# Nanobody design against Tindallia thioredoxin

This site on Tindallia thioredoxin poses a problem of mixed chemistry. Nonpolar side chains and exposed backbone lie beside a short helix and several charged residues, so a binder must cover greasy surface while accommodating polar groups. All structures and outcomes here come from computer modelling, not from measurement.

Target sequence: MIKINTMKMWEACIEKQRIAMLYIGVTSCNVCHAMKPKIEKEMEKDPKVGIFEVNLDEIPEISGKHLVFAVPTLILFCQGKEIYRASRFIDIKELGMRLKVEVER

Starting nanobody: QVQLVETGGGSVQAGDSLTLSCAASERIDSFEHIGWYRQVPGKEREPVAALQSDVSETNYADSVEGRFTISRDNAKNTMYLRMSSLKPEDTAVYYCAALKPGGAGKIEFYWGQGTQVTVSS

The two are predicted to dock like this:
Amino acid sequence: MIKINTMKMWEACIEKQRIAMLYIGVTSCNVCHAMKPKIEKEMEKDPKVGIFEVNLDEIPEISGKHLVFAVPTLILFCQGKEIYRASRFIDIKELGMRLKVEVER
Amino acid sequence: QVQLVETGGGSVQAGDSLTLSCAASERIDSFEHIGWYRQVPGKEREPVAALQSDVSETNYADSVEGRFTISRDNAKNTMYLRMSSLKPEDTAVYYCAALKPGGAGKIEFYWGQGTQVTVSS
Repeated sequence: MIKINTMKMWEACIEKQRIAMLYIGVTSCNVCHAMKPKIEKEMEKDPKVGIFEVNLDEIPEISGKHLVFAVPTLILFCQGKEIYRASRFIDIKELGMRLKVEVER
Repeated sequence: QVQLVETGGGSVQAGDSLTLSCAASERIDSFEHIGWYRQVPGKEREPVAALQSDVSETNYADSVEGRFTISRDNAKNTMYLRMSSLKPEDTAVYYCAALKPGGAGKIEFYWGQGTQVTVSS
């Protein structure tokens, strides 16, 4: 995953990708750390998807922009518009099925 | 710790308006973000609206944009969600939620207990 360091970087990244995934966590979140490698493995199937991560401890303002009040949170965007999200428990099968639909369009 | 208490839920008819309140145990401007999310039975919780503490930005889910308005009264430590043009699809338990820098700079999340909103056709 590409680490997002600023809001400006995120705005530029989401503009450049037809399909983007944002993975949102905090440093103290053990579930966030455990889920990350599982998500990365699933995302290897779809190399056209830009995959990004953010730590709310570093960029807390992204939480209000994307309505994030729990971690982990995963959001899929198509052409900058949110098309899917999951919080706390991320169903990898559901994620993969949703990505397949959007990648094949 | 921070307590969030939702009030104002109830049963209404489609097309009606309803205003939810979230009373906080501390100042609303002490939060990085505060807002609302909802849960329809059998589905995941979904975001509704968020208010950034500096009041320069409000954000809404697409399904409620143009119908719902988030606001606050700092003197009362209270956040509001004014819901208009209510639809049966808006039926859910509504939760107040907040994000705050905690001790040692760590982000902390707070949630209320929820209030039921039921919209009949």

Both chains are numbered sequentially, without an antibody numbering scheme. Initially, the binder's A50, A97 and F109 surround target F69, while its H33 and N59 hydrogen-bond to the target helix at S63 and G64.

## CDR3 beside target L56 and D57

K106Y makes predicted binding much weaker than in the starting design. Binder K106 only grazes target D57, yet the tyrosine variant yields no reliable model of the complex. Losing a positive charge near an aspartate may matter, but so slight a contact hardly explains the result.

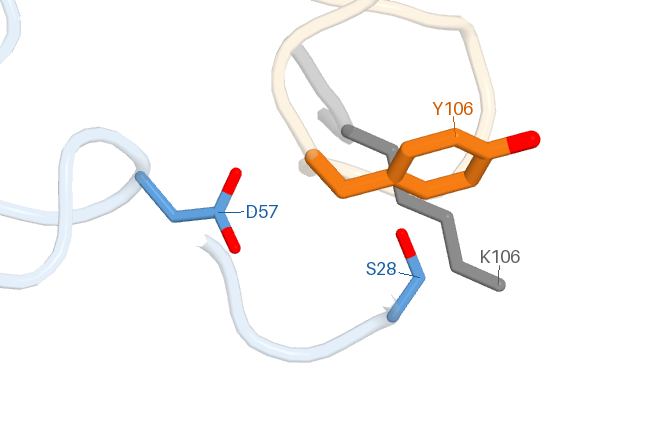
K106Y near target S28 and D57, with the old side chain gray, the new one orange and target residues blue. Here and below, any dashes link polar atoms that lie close in one sampled model; the text goes by what most predictions agree on, which may be fewer bonds.

V55T+I107A ranks much higher and becomes the running best. Binder position 55, in CDR2, has no lasting target contact with either residue. A107 keeps isoleucine's packing on target L56 and its backbone hydrogen bond to D57, while binder Y37 and P47 gain contact with target F69. A smaller side chain may let the loop settle better, although neither change is tested alone.

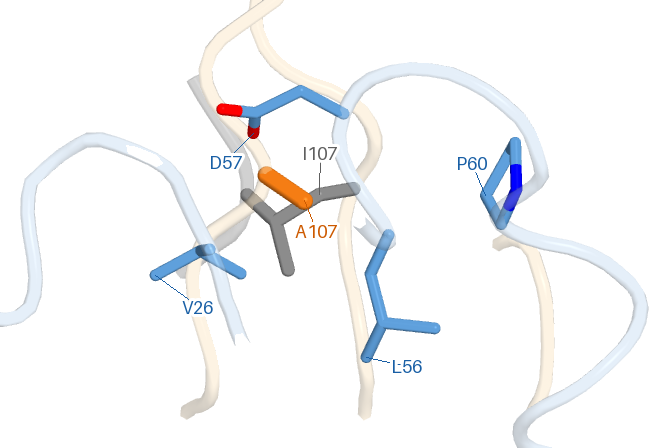
I107A beside target V26, L56, D57 and P60.

## CDR1 and CDR2 along the target helix

H33V, in CDR1, is computed to be favorable and is carried forward. Histidine hydrogen-bonds to target S63 and the V68 backbone. Valine gives up both bonds but still packs on S63 and G64, and binder A50 and Q52 gain contacts with target G64 and E61. A compact nonpolar group may fit this helix face more closely.

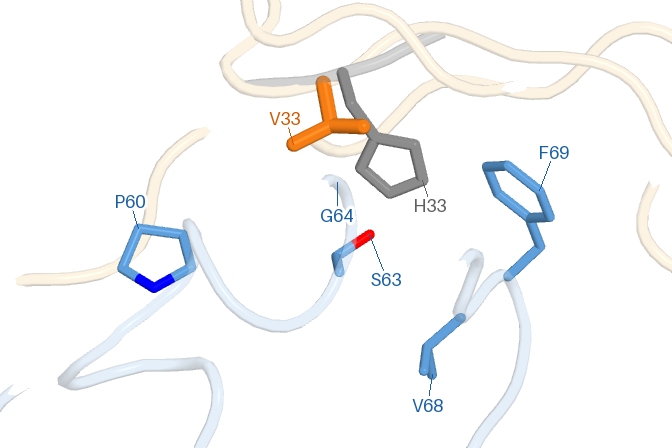
H33V among target P60, S63, G64, V68 and F69.

With N59F, predicted binding is essentially unchanged, so asparagine stays. This CDR2 residue trades a hydrogen bond to the target G64 backbone for packing on G64, and remains against K65. The two kinds of contact appear to offset each other.

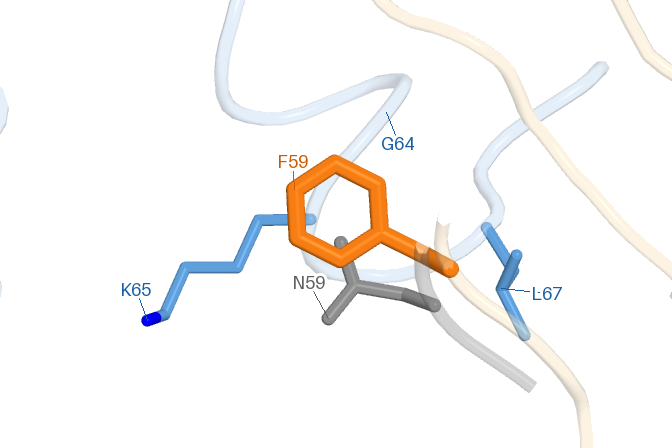
N59F beside target G64, K65 and L67.

V33G ranks lower than the running best. Without a side chain, the position only brushes target S63 and F69, and binder F109 loses contact with target V68 and A70. New backbone hydrogen bonds from binder Y37 do not compensate, suggesting that valine fills useful space.

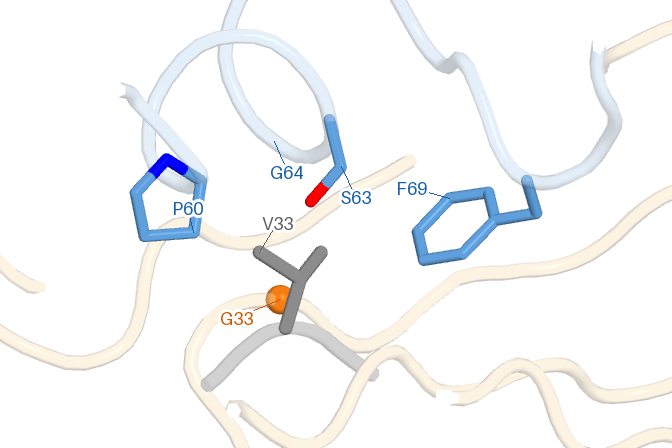
V33G near target P60, S63, G64 and F69.

E57R leaves predicted binding about the same and is not kept. The CDR2 glutamate scarcely reaches target K65, and arginine finds no steady partner. This peripheral position seems to tolerate either charge.

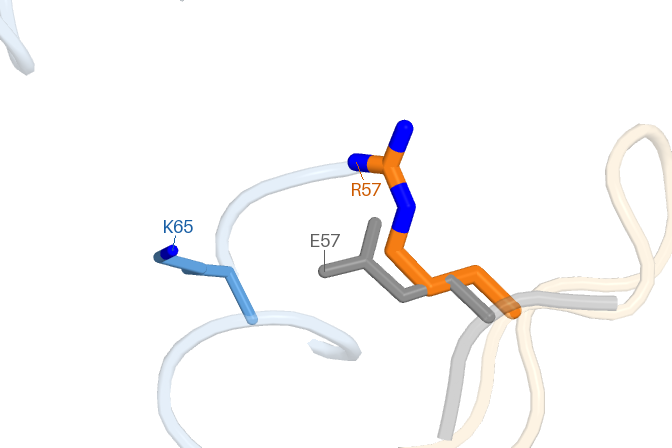
Binder change E57R near target K65.

## CDR3 around target F69 and P60

F109L is predicted to diminish binding. The binder's phenylalanine spans target L56, V68, F69, A70 and V71, whereas leucine misses L56 and V68. Hydrophobicity alone seems insufficient, with the ring's breadth probably needed to cover this patch.

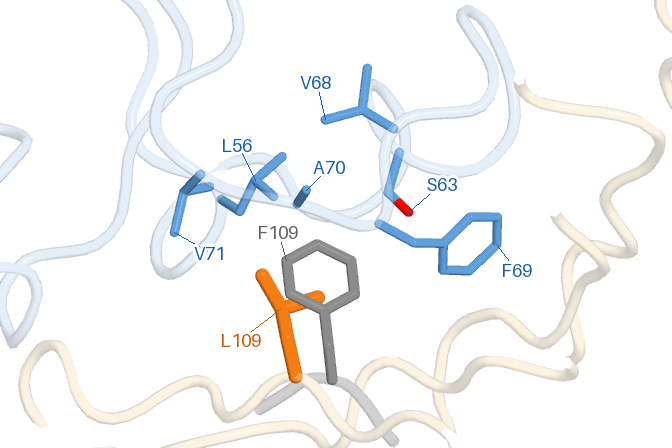
F109L against target L56, S63, V68, F69, A70 and V71.

Q52V+F109P is computed to be highly unfavorable. The running best has CDR2 Q52 against target E61 and F109 across the nonpolar patch, but this variant has no dependable pose. Proline removes the ring and restricts the backbone, a plausible cause that cannot be separated from Q52V.

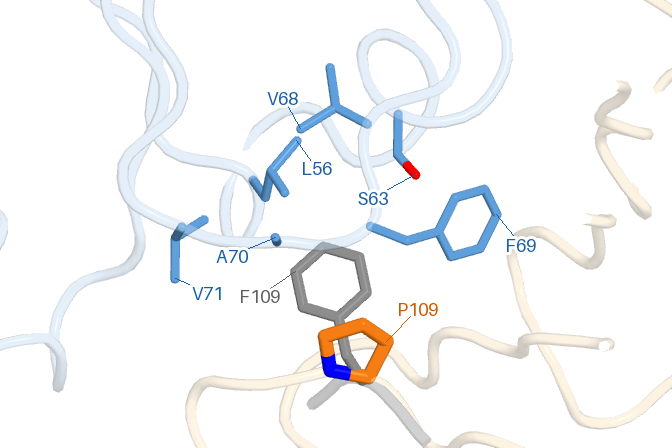
F109P with target L56, S63, V68, F69, A70 and V71.

For N59D+F109I, predicted binding is sharply reduced. Binder D59 lies against target G64 and K65 but loses the hydrogen bond to G64, as expected of a carboxylate that cannot donate one. I109 covers only target F69 and V71. That shrinking footprint echoes F109L, though either change could contribute.

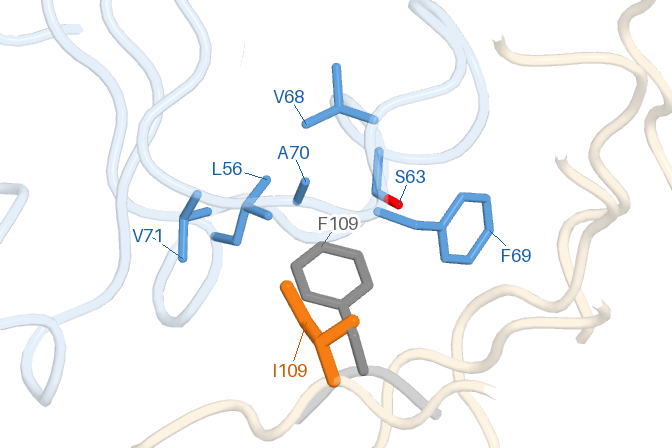
F109I against target L56, S63, V68, F69, A70 and V71.

L99M weakens predicted binding. Methionine preserves leucine's contact with target P60 and also reaches F69, while binder P47 loses its contact with F69. The contacts give no clear explanation, though branched leucine may fit better than a flexible chain.

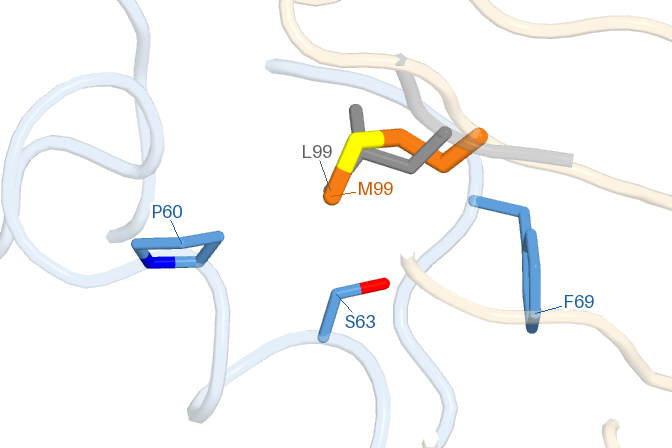
L99M near target P60, S63 and F69.

A107S ranks lower. Serine retains the backbone hydrogen bond to target D57 and adds a second bond to that residue, but loses alanine's packing on L56 and D57. The methyl group's nonpolar contact appears more valuable than a hydrogen bond that water could also supply.

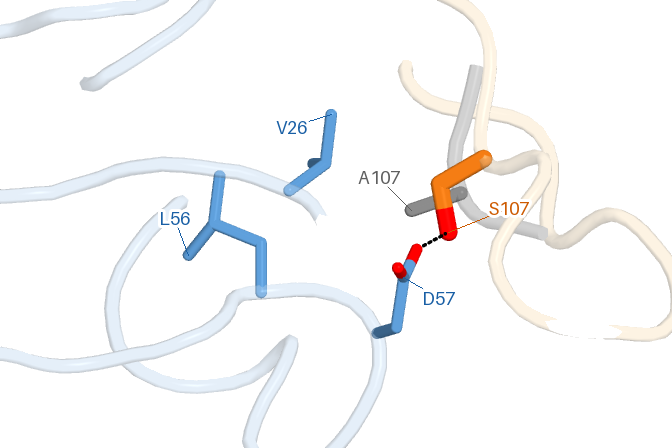
A107S beside target V26, L56 and D57.

With L99S, predicted binding is much weaker. Serine touches target F69 but abandons P60, and binder Q52 loses contact with target E61. A small polar side chain probably leaves the proline ring poorly covered.

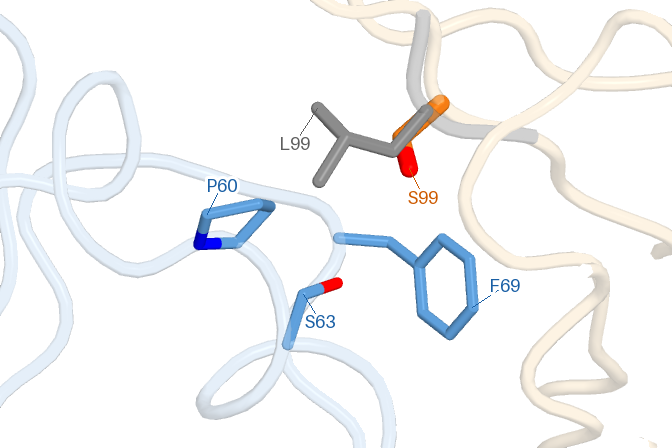
L99S near target P60, S63 and F69.

P101R is predicted to boost binding and joins the running best. The binder's proline makes no sustained target contact, whereas arginine hydrogen-bonds to the target D57 backbone and packs on P60. Its long chain and polar tip seem suited to these neighboring surfaces. Positive charge may also help near D57, although no salt bridge is modelled.

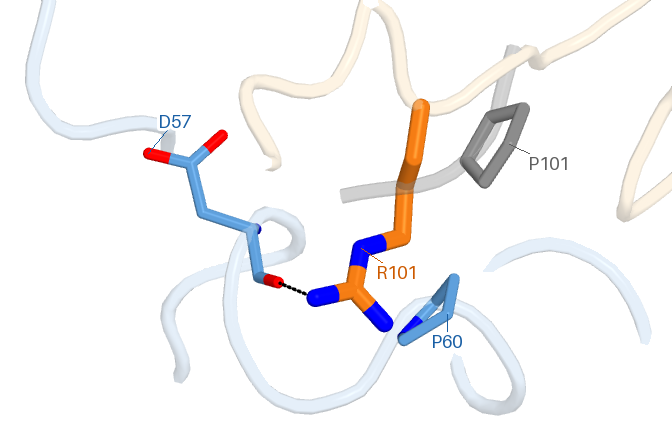
P101R beside target D57 and P60.

A97R is computed to be unfavorable. Like alanine, arginine packs on target F69, and it adds a hydrogen bond to that residue's backbone. However, binder W111 loses its own bond to the F69 backbone, and binder P47 leaves target R85. The bulky, charged side chain may crowd the center, and a new salt bridge between binder E57 and target K65 does not offset the cost.

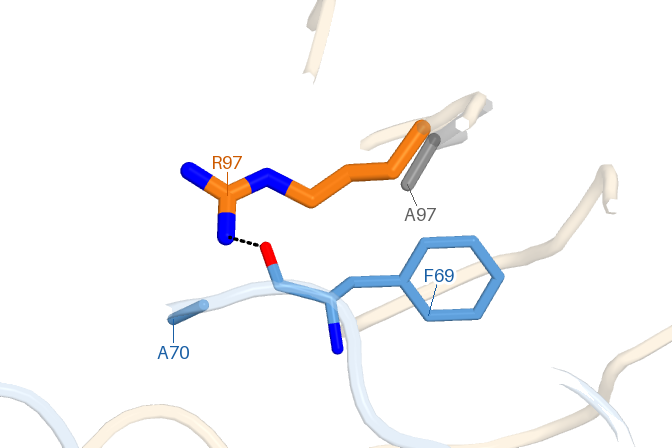
A97R against target F69 and A70.

Predicted binding is reduced by L99F. The ring extends leucine's contact with target P60 to L56 and S63, but binder A107 loses L56 and gains target V26. The extra bulk may displace a useful neighbor. Together with methionine and serine, this suggests a space matched to leucine's size and shape.

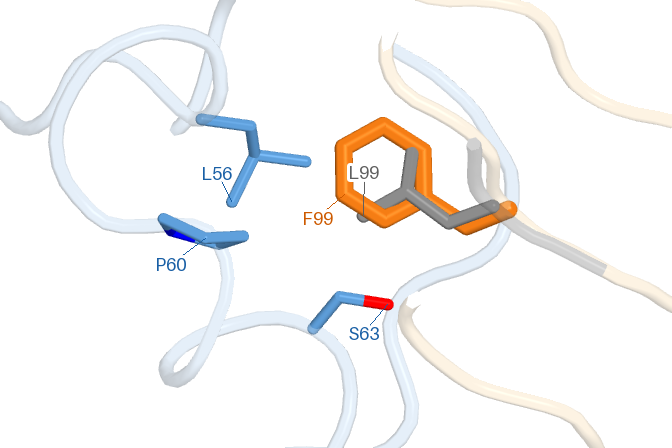
L99F among target L56, P60 and S63.

## The helix face and the D57 edge

V33N ranks lower. In the running best, valine packs on target S63, G64 and F69. Asparagine keeps those contacts and adds hydrogen bonds to the P60 and G64 backbone, but binder L99 loses target P60 and binder F109 loses target A70. As with histidine, polar bonding here seems a poor exchange for a compact nonpolar fit.

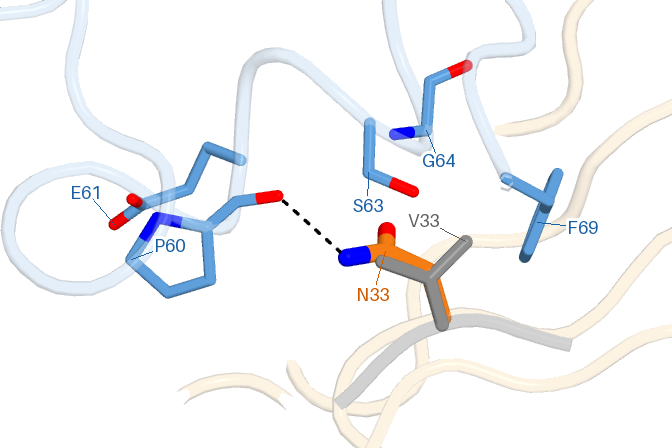
V33N among target P60, E61, S63, G64 and F69.

K106R leaves predicted binding largely unchanged, and lysine is retained. Lysine skims target D57, and arginine only lightly touches S28 and D57. Given the tyrosine result, the position may prefer a flexible, positive side chain, though no firm contact confirms this.

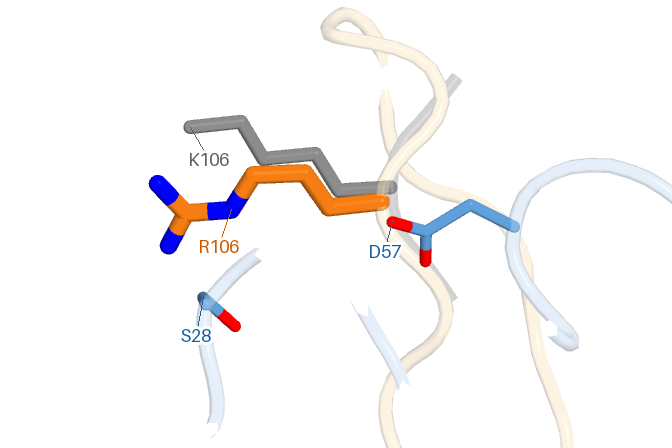
K106R near target S28 and D57.

## What the target favors

The best design overall carries H33V+V55T+P101R+I107A. It ranks much higher than the starting nanobody, and its interface is modelled with confidence.

Final sequence: QVQLVETGGGSVQAGDSLTLSCAASERIDSFEVIGWYRQVPGKEREPVAALQSDTSETNYADSVEGRFTISRDNAKNTMYLRMSSLKPEDTAVYYCAALKRGGAGKAEFYWGQGTQVTVSS

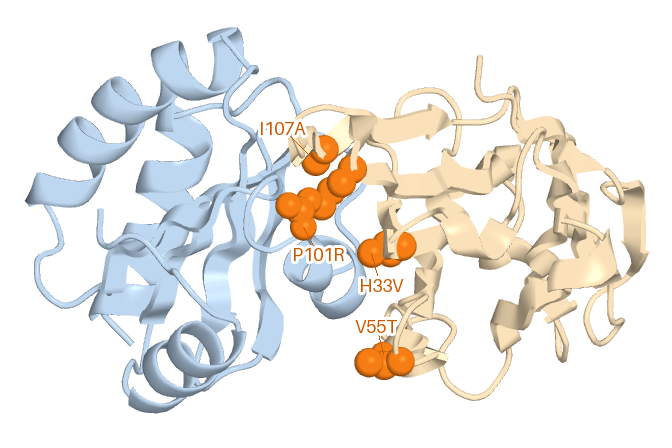
The whole final complex, with the target pale blue, the binder pale orange and side chains that differ from the start as orange spheres.

The predictions favor close nonpolar packing around target L56, P60 and F69. On the binder, that means a broad phenylalanine ring at 109, leucine at 99, valine at 33 against the helix, and small alanines at 97 and 107. The modelled hydrogen bonds go to the target's backbone: binder R101 and A107 to D57, N59 to G64, and W111 to F69. A long, positive side chain suits binder position 101, and lysine or arginine suits 106. Binder positions 57 and 59 look more permissive, accepting arginine and phenylalanine respectively without predicted gain.

The predictions argue against shrinking binder position 109, stripping the side chain from 33, departing from leucine at 99, placing tyrosine at 106 or putting a bulky charged group at 97. They also disfavor polar substitutions at 33 and 107, where added hydrogen bonds come with lost packing and weaker predicted binding.